Side-chain swaps in a nanobody designed against a cyanobacterial DUF4864 protein

Target, a DUF4864 domain-containing protein from Cyanophyceae (possibly a single domain of it): MGEHFLSEPALVPNSAQSAERSLSAADLAAIQTVITQQITAFQADEAAMAFSFASPEIQARFQTADQFMDMVRSEYPSVYRPQSVNFEAVEIVQGSPVQAVTLLGPAGQWVTAFYQMERQADDTWRIAGCILIPLPGETI

Starting nanobody: QVQLQESGGGLVQAGGSLRLSCVASGRTFGDAAMVWFRQAPGKERKFVAAIFGRRTSYAESVKGRFTISRDNAKNTVHLQMNSLKPEDTAVYYCHSQELREFEDYWGKGTQVTVSS

Predicted starting complex, target first:
């Protein structure tokens, strides 16, 4: 009785019902890889590398990797220097894949980062946006 | 290009209730994370509650007493505050972030005062 109730496939989309390209296992892995590589680049202070994972729109907005890095240092400290990184499920929000990632920030604060992911024409992935929301019970 | 206006603050006795509203003008409201913060006199601004899509998050000190909700038709987010305590006294600020802009917006705040 309990195991069948805990097994709920209702969140799994019917691939035949989607009018958009479905995310494959390879897409999900590629999304996680891009986010991991950008965080690694932040931790190494490799501005050009970190900037390379941003979407063309973000790159046009900030114009240089150093300007982008300055923004990340000031506005996204838990992405810049996370103490831990835990990937959660991907959801489609307004037609875009959004990867939720639980981060432990540099001051010990828990946040969830929501990464908007953008598929490129060559089928690679880039980061088109990121929101940080504090988790319950954290000290800010 | 987003402007936020809070309302609904006031003076209330402990144990009472208030409902705060934040009206957003500008872009698509449904794409934003909407957050309430509060700041007591002489203290740092603290997270209260957030809503993004269908997800909600609450500070431990308000969990079970406060409820955040969103009315996309009116571009409004609400904070229902029940069982108010004197330590809930603060200026409450509405804050929004949009995924695509990397900019955040703050309202001017609304005062909530809970008397014992």
């Amino acid at each position: 009785m309990g195991e069948h109730f805990l097994s709920e496939p209702a969140l799994v989309p019917n691939s035949a019902q989607s009018a958009e390209r479905s995310l494959s296992a390879a897409d999900l892995a590629a999304i996680q890889t891009v986010i991991t590589q950008q965080i690694t680049a932040f931790q190494a202070d490799e501005a050009a590398m970190a900037f390379s994972f941003a979407s063309p729109e973000i790159q046009a907005r900030f114009q240089t990797a150093d300007q982008f890095m300055d923004m990340v240092r000031s506005e996204y400290p838990s992405v810049y220097r996370p103490q831990s990184v835990n990937f959660e499920a991907v959801e489609i929000v307004q037609g875009s894949p959004v990867q939720a990632v639980t981060l432990l920030g540099p001051a010990g604060q828990w946040v969830t980062a929501f990464y908007q992911m953008e598929r490129q024409a060559d089928d690679t992935w880039r980061i088109a946006g990121c929101i940080l929301i504090p988790l319950p019970g954290e000290t800010i | 290009q987003v402007q936020l206006q809070e309302s609904g603050g006031g003076l209330v006795q402990a144990g009472g209730s208030l409902r705060l509203s934040c009206v957003a003008s500008g872009r698509t409201f449904g794409d934003a994370a909407m957050v309430w913060f509060r700041q007591a006199p002489g203290k740092e601004r603290k997270f209260v509650a957030a809503i993004f899509g269908r997800r909600t998050s609450y500070a431990e000190s308000v969990k079970g007493r406060f409820t955040i909700s969103r009315d996309n038709a009116k571009n409004t987010v609400h904070l229902q505050m029940n069982s108010l305590k004197p330590e809930d006294t603060a200026v409450y600020y509405c804050h929004s972030q949009e995924l695509r802009e990397f900019e955040d917006y703050w309202g001017k705040g609304t005062q909530v005062t809970v008397s014992s």

The site spans target strands bearing Glu91, Phe114, Gln116 and Ile131 to Pro134, a loop bearing Gln94, and a largely helical patch around Ile58, Met71 and Tyr76. Each chain is numbered sequentially, without an antibody scheme. All structures and effects described here are computed rather than measured. Each variant is compared with its parent, the best design up to that point.

The first variant combines R100Y and F102H in CDR3, and the predicted verdict is an impaired binder. In the parent, Arg100 grazes target Arg61, Gln116 and Ala128, while Phe102 rests against target Ile58, Met71 and Tyr76. Polar histidine may suit that hydrophobic patch poorly, but the variant has no reliable pose and neither swap can be singled out.

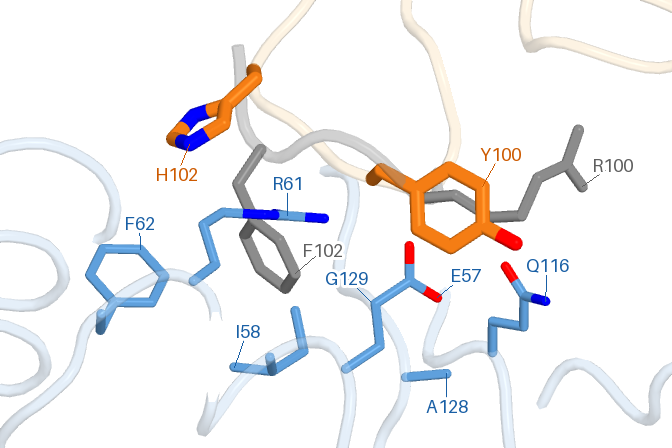
R100Y and F102H near target Ile58, Arg61, Phe62 and Gln116, with old side chains gray, new ones orange and target residues blue. Only one of the repeated predictions is pictured each time, with dashes for its possible hydrogen bonds; the text goes by what most predictions agree on, which may be fewer bonds.

S57N, in CDR2, is expected to improve binding. Ser57 hydrogen-bonds to the backbone of target Pro134, whereas Asn57 only brushes target Thr112 and Ile133 to Pro136. That local change does not explain the gain, which may arise in CDR3, where Arg100 adds a backbone hydrogen bond to target Arg61 and packing on Gln116. This variant becomes the parent.

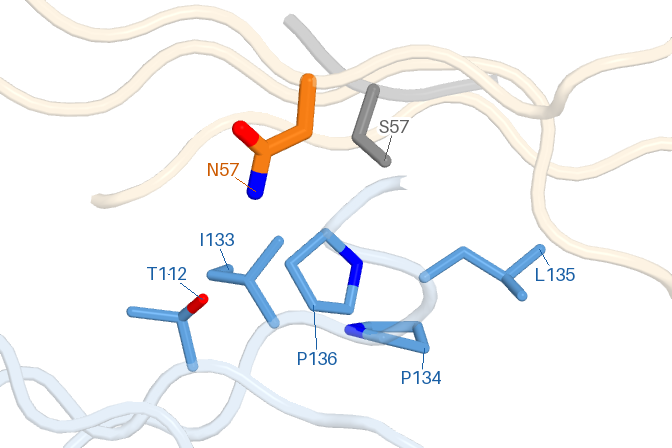
S57N beside target Thr112 and Ile133 to Pro136.

Modelling R100Q suggests unchanged binding. Glutamine retains arginine's packing and hydrogen bond with target Gln116, although the bond to target Arg61 goes, as does one from binder Gln97 to the target Leu132 backbone. A flexible polar side chain appears sufficient here without a positive charge. The parent stays.

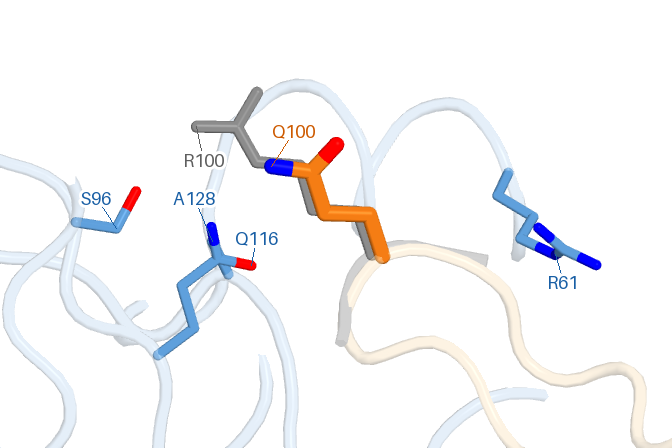
R100Q with target Arg61, Gln116 and Ala128.

Together, A50V, R54S, L99A and E101L seem to do little for predicted binding, and are not kept. In CDR2, Val50 adds target Leu135 to alanine's contact with Ile133, and Ser54 supplements the backbone hydrogen bond to target Glu91 with another. In CDR3, Ala99 holds target Ile131 but trades Gln116 for Gly129, while Leu101 makes a backbone hydrogen bond to target Arg61, which Glu101 only skims. The pose shifts, and binder Arg100 pairs with target Glu57. Gains and losses may cancel.

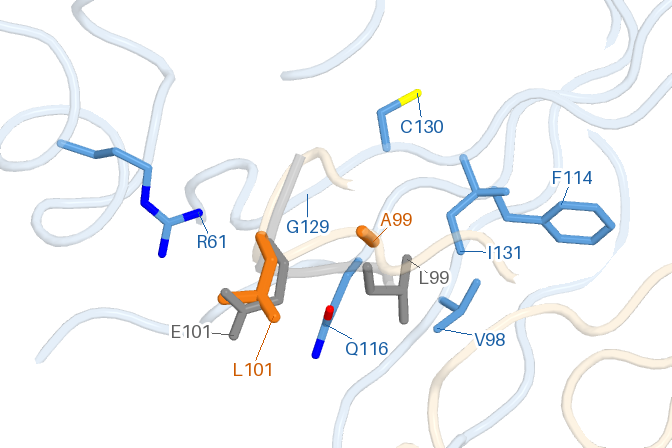
L99A and E101L near target Arg61, Gln116, Gly129 and Ile131.

For A33R, R54K, N57Q and Y58K together, the predicted verdict is a severely impaired binder. In the parent, Ala33 of CDR1 lies against target Ile133, the Arg54 backbone bonds to target Glu91, and Asn57 and Tyr58 lightly touch the stretch around target Leu135. No trustworthy pose emerges. A long, charged arginine could be hard to fit beside Ile133, though any of the swaps may be responsible.

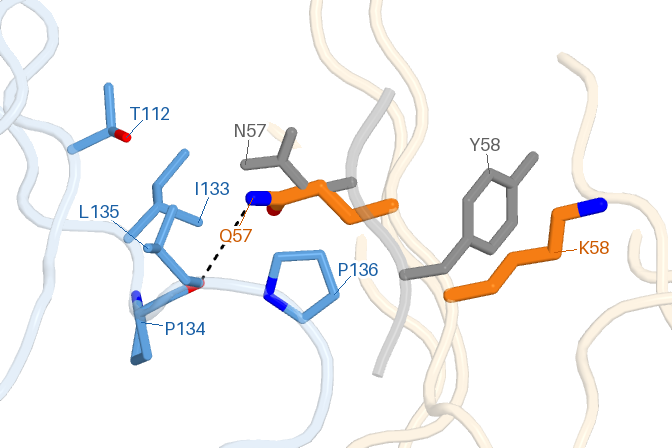
N57Q and Y58K near target Thr112 and Ile133 to Pro136.

A33G is expected to leave binding as it is. Without its methyl group, the residue gives up packing on target Ile133 and merely skims Ile131 and Ile133. The pose shifts and binder Asn57 settles against target Pro136, perhaps compensating. The parent is retained.

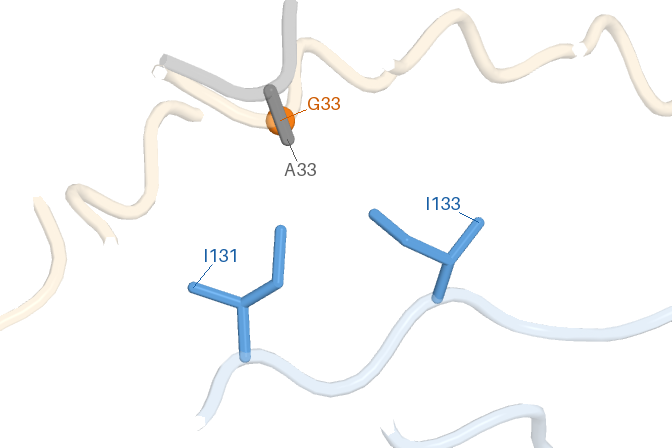
A33G beside target Ile131 and Ile133.

Calculations on Y58F, in CDR2, suggest much the same binding. Tyrosine grazes target Leu135 and phenylalanine grazes Pro136, so the hydroxyl probably matters little at this fringe. A backbone hydrogen bond appears between binder Leu99 and target Cys130, but the swap is not adopted.

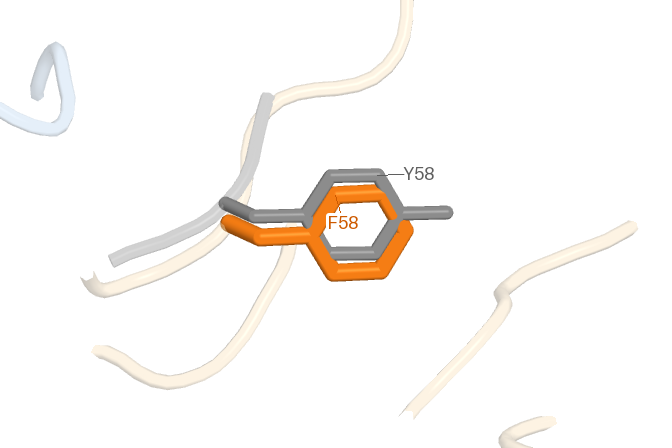
Y58F, with no target residue near enough to draw.

R100Y, now on its own, seems to hurt predicted binding. Tyrosine only brushes target Gln116 and Ala128, forfeiting arginine's hydrogen bonds to Arg61 and Gln116, and binder Gln97 loses its bond to target Leu132. Since the tolerated glutamine also loses the Arg61 and Leu132 bonds, the likeliest cause is that the rigid ring fails to engage Gln116. Arg100 stays.

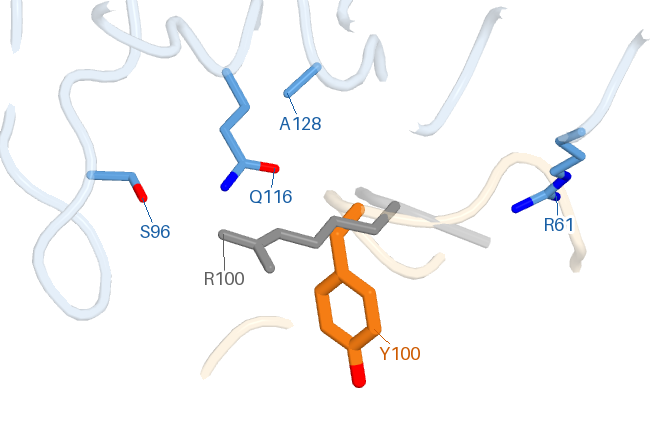
R100Y with target Arg61, Gln116 and Ala128.

For G53Y, in CDR2, the predicted verdict is an improved binder. Glycine scarcely reaches target Glu91, whereas tyrosine lies on target Val93, plausibly covering exposed hydrophobic surface. Binder Leu99 gains the backbone bond to target Cys130, while binder Ala50 stops packing on target Ile133. Tyr53 is carried forward.

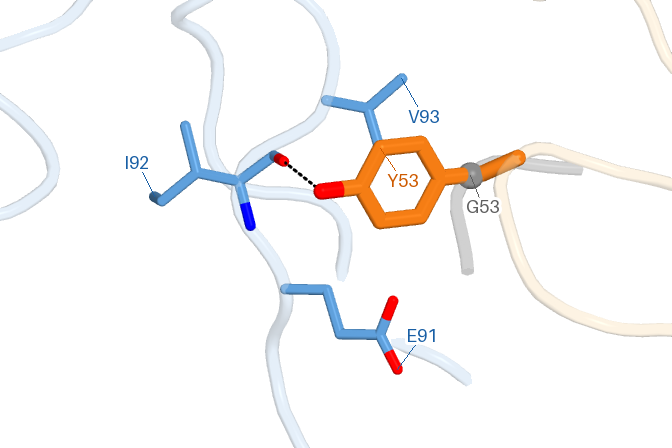
G53Y against target Glu91, Ile92 and Val93.

D31L with A33G, both in CDR1, is expected to improve binding. Leu31 packs against target Gln94, which aspartate hardly touches, and Gly33 again loosens the contact with target Ile133. Binder Leu99 gains packing on target Cys130, though Phe52 leaves target Ile133 and Glu101 loses a salt bridge to target Arg61. A33G was neutral in an earlier parent, which hints at a benefit from leucine's nonpolar surface, but D31L is never tested alone. Both swaps enter the parent.

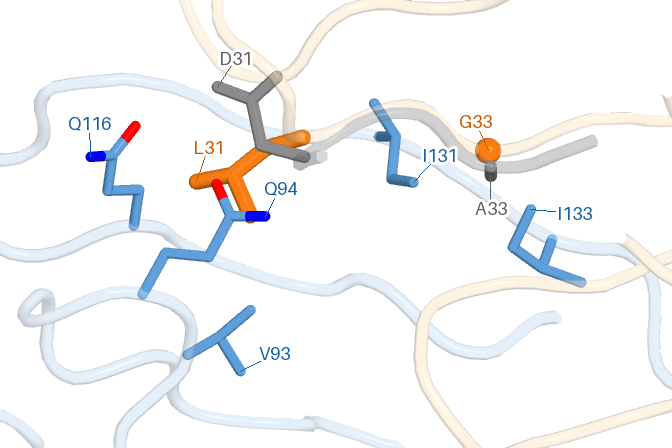
D31L and A33G near target Val93, Gln94, Ile131 and Ile133.

Modelling G30A, in CDR1, suggests no real change in binding. Alanine, like glycine, makes only glancing contact with target Gln94, so the methyl group apparently adds little. Binder Leu99 picks up target Phe114, but the parent stands.

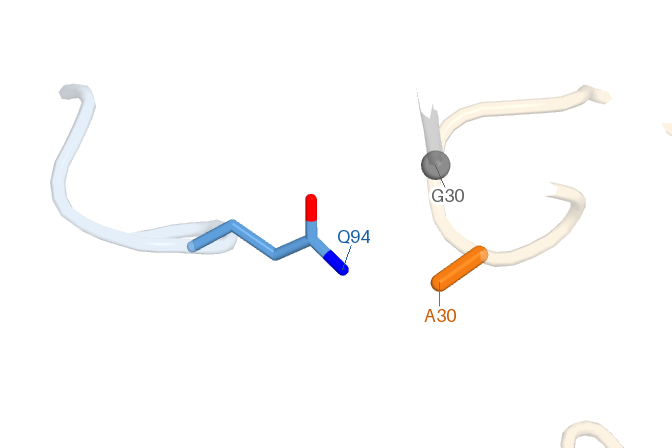
G30A beside target Gln94, with the old binder laid onto the new pose.

The R55S swap in CDR2 seems to hurt predicted binding. Arginine forms a salt bridge with target Glu88 and lies against Phe114, while serine makes no lasting contact. It is presumably too short for either role, and also lacks the charge. New packing of binder Phe102 on target Cys130 does not make up the difference, and Arg55 stays.

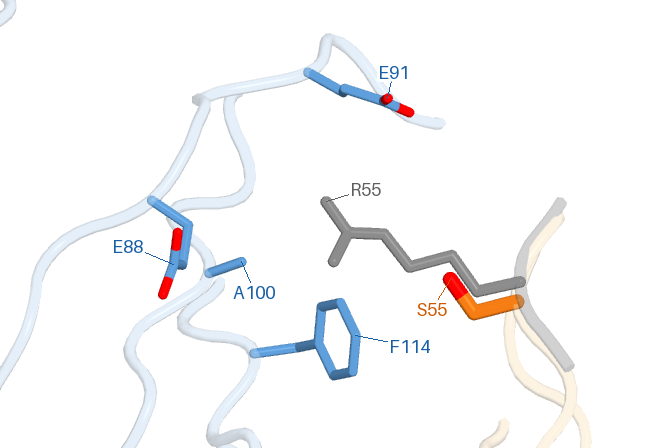
R55S with target Glu88, Glu91 and Phe114.

For T28N, G30A and A32S in CDR1, plus E98I in CDR3, the predicted verdict is an improved binder. Position 28 remains out of steady contact, Ala30 now packs on target Gln94, Ser32 begins to brush target Ile131, and Ile98 touches it as lightly as glutamate does. Binder Phe52 gains target Val98, and Tyr53 gains target Glu91. The loops may be seating more closely, but no single swap earns the credit, and G30A alone was neutral. All four are kept.

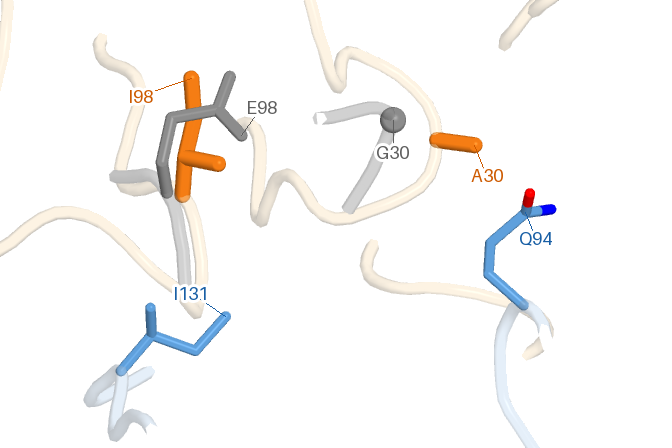
G30A and E98I with target Gln94 and Ile131.

F52M with N57P, in CDR2, is expected to weaken binding greatly. Methionine keeps phenylalanine's contacts with target Phe114 and Ile131 but loses Val98. Asn57 by now hydrogen-bonds to the target Pro134 backbone, whereas proline, which has no donor, rests on Pro136 instead. Binder Tyr53 loses its packing on target Glu91 and a hydrogen bond to the Ile92 backbone, and Ala30 slips from target Gln94. Either swap could be unsettling the loop, and neither is kept.

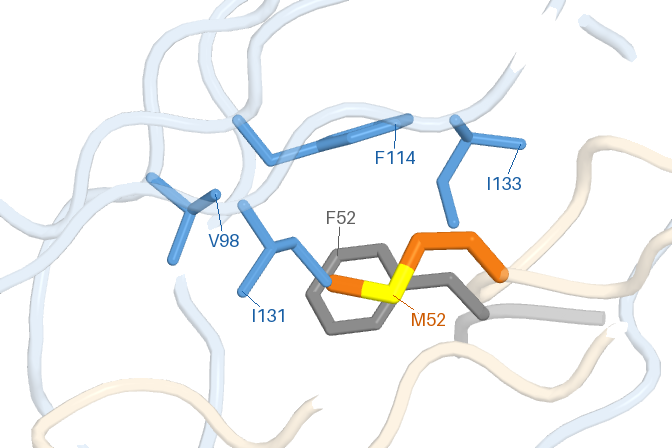
F52M among target Val98, Phe114, Ile131 and Ile133.

Calculations on R55P, Y58W, I98G and F102Y together suggest far poorer binding. Pro55 abandons target Glu88 and Phe114, while Trp58 and Gly98 stay as peripheral as their predecessors. Phe102 packs on target Ile58, Arg61, Phe62, Met71 and Tyr76, but Tyr102 retains only Met71, perhaps because its hydroxyl fits badly. Binder Ala30, Phe52 and Tyr53 also lose contacts, despite some new packing by Tyr53 and Asn57. The result agrees with R55S, although these swaps cannot be separated.

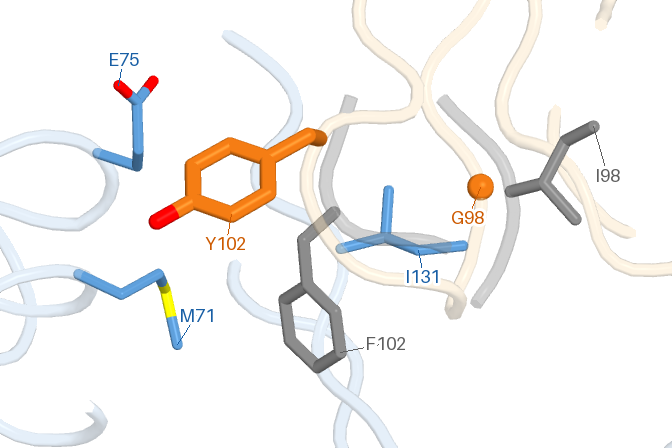
F102Y and I98G near target Met71, Glu75 and Ile131, with the old binder laid onto the new pose.

The best design carries T28N, G30A, D31L, A32S, A33G, G53Y, S57N and E98I. It has a confidently modelled interface and is predicted to bind far better than the starting nanobody.

Final sequence: QVQLQESGGGLVQAGGSLRLSCVASGRNFALSGMVWFRQAPGKERKFVAAIFYRRTNYAESVKGRFTISRDNAKNTVHLQMNSLKPEDTAVYYCHSQILREFEDYWGKGTQVTVSS

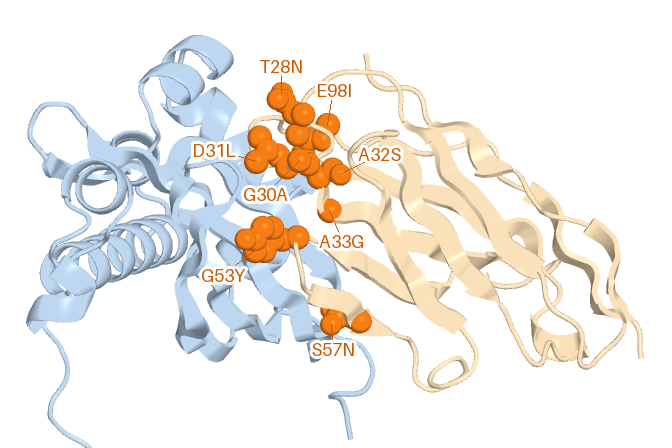
The final complex, with the target pale blue, the binder pale orange and side chains that differ from the start as orange spheres.

The predictions favor hydrophobic cover for the target's strands: binder Phe52 over target Val98, Phe114 and Ile131, Tyr53 on Val93, and Leu99 around Cys130 and Ile131. Binder Phe102 fills the helical patch, Phe47 covers target Pro134 and Pro136, and Ala30 and Leu31 meet target Gln94. Polar anchors complete the fit. Binder position 55 favors a long, positive side chain reaching target Glu88, and position 100 a flexible hydrogen-bonding one for target Gln116. Binder Tyr53, Asn57, Gln97 and Leu99 bond to the target's backbone.

The predictions argue against serine at binder position 55 and tyrosine at 100. With less certainty, since they appear only in combinations, they disfavor arginine at 33, methionine at 52, proline at 55 or 57, and more polar rings at 102. Binder Asp104 remains close to target Glu75, a possible repulsion that no variant tests.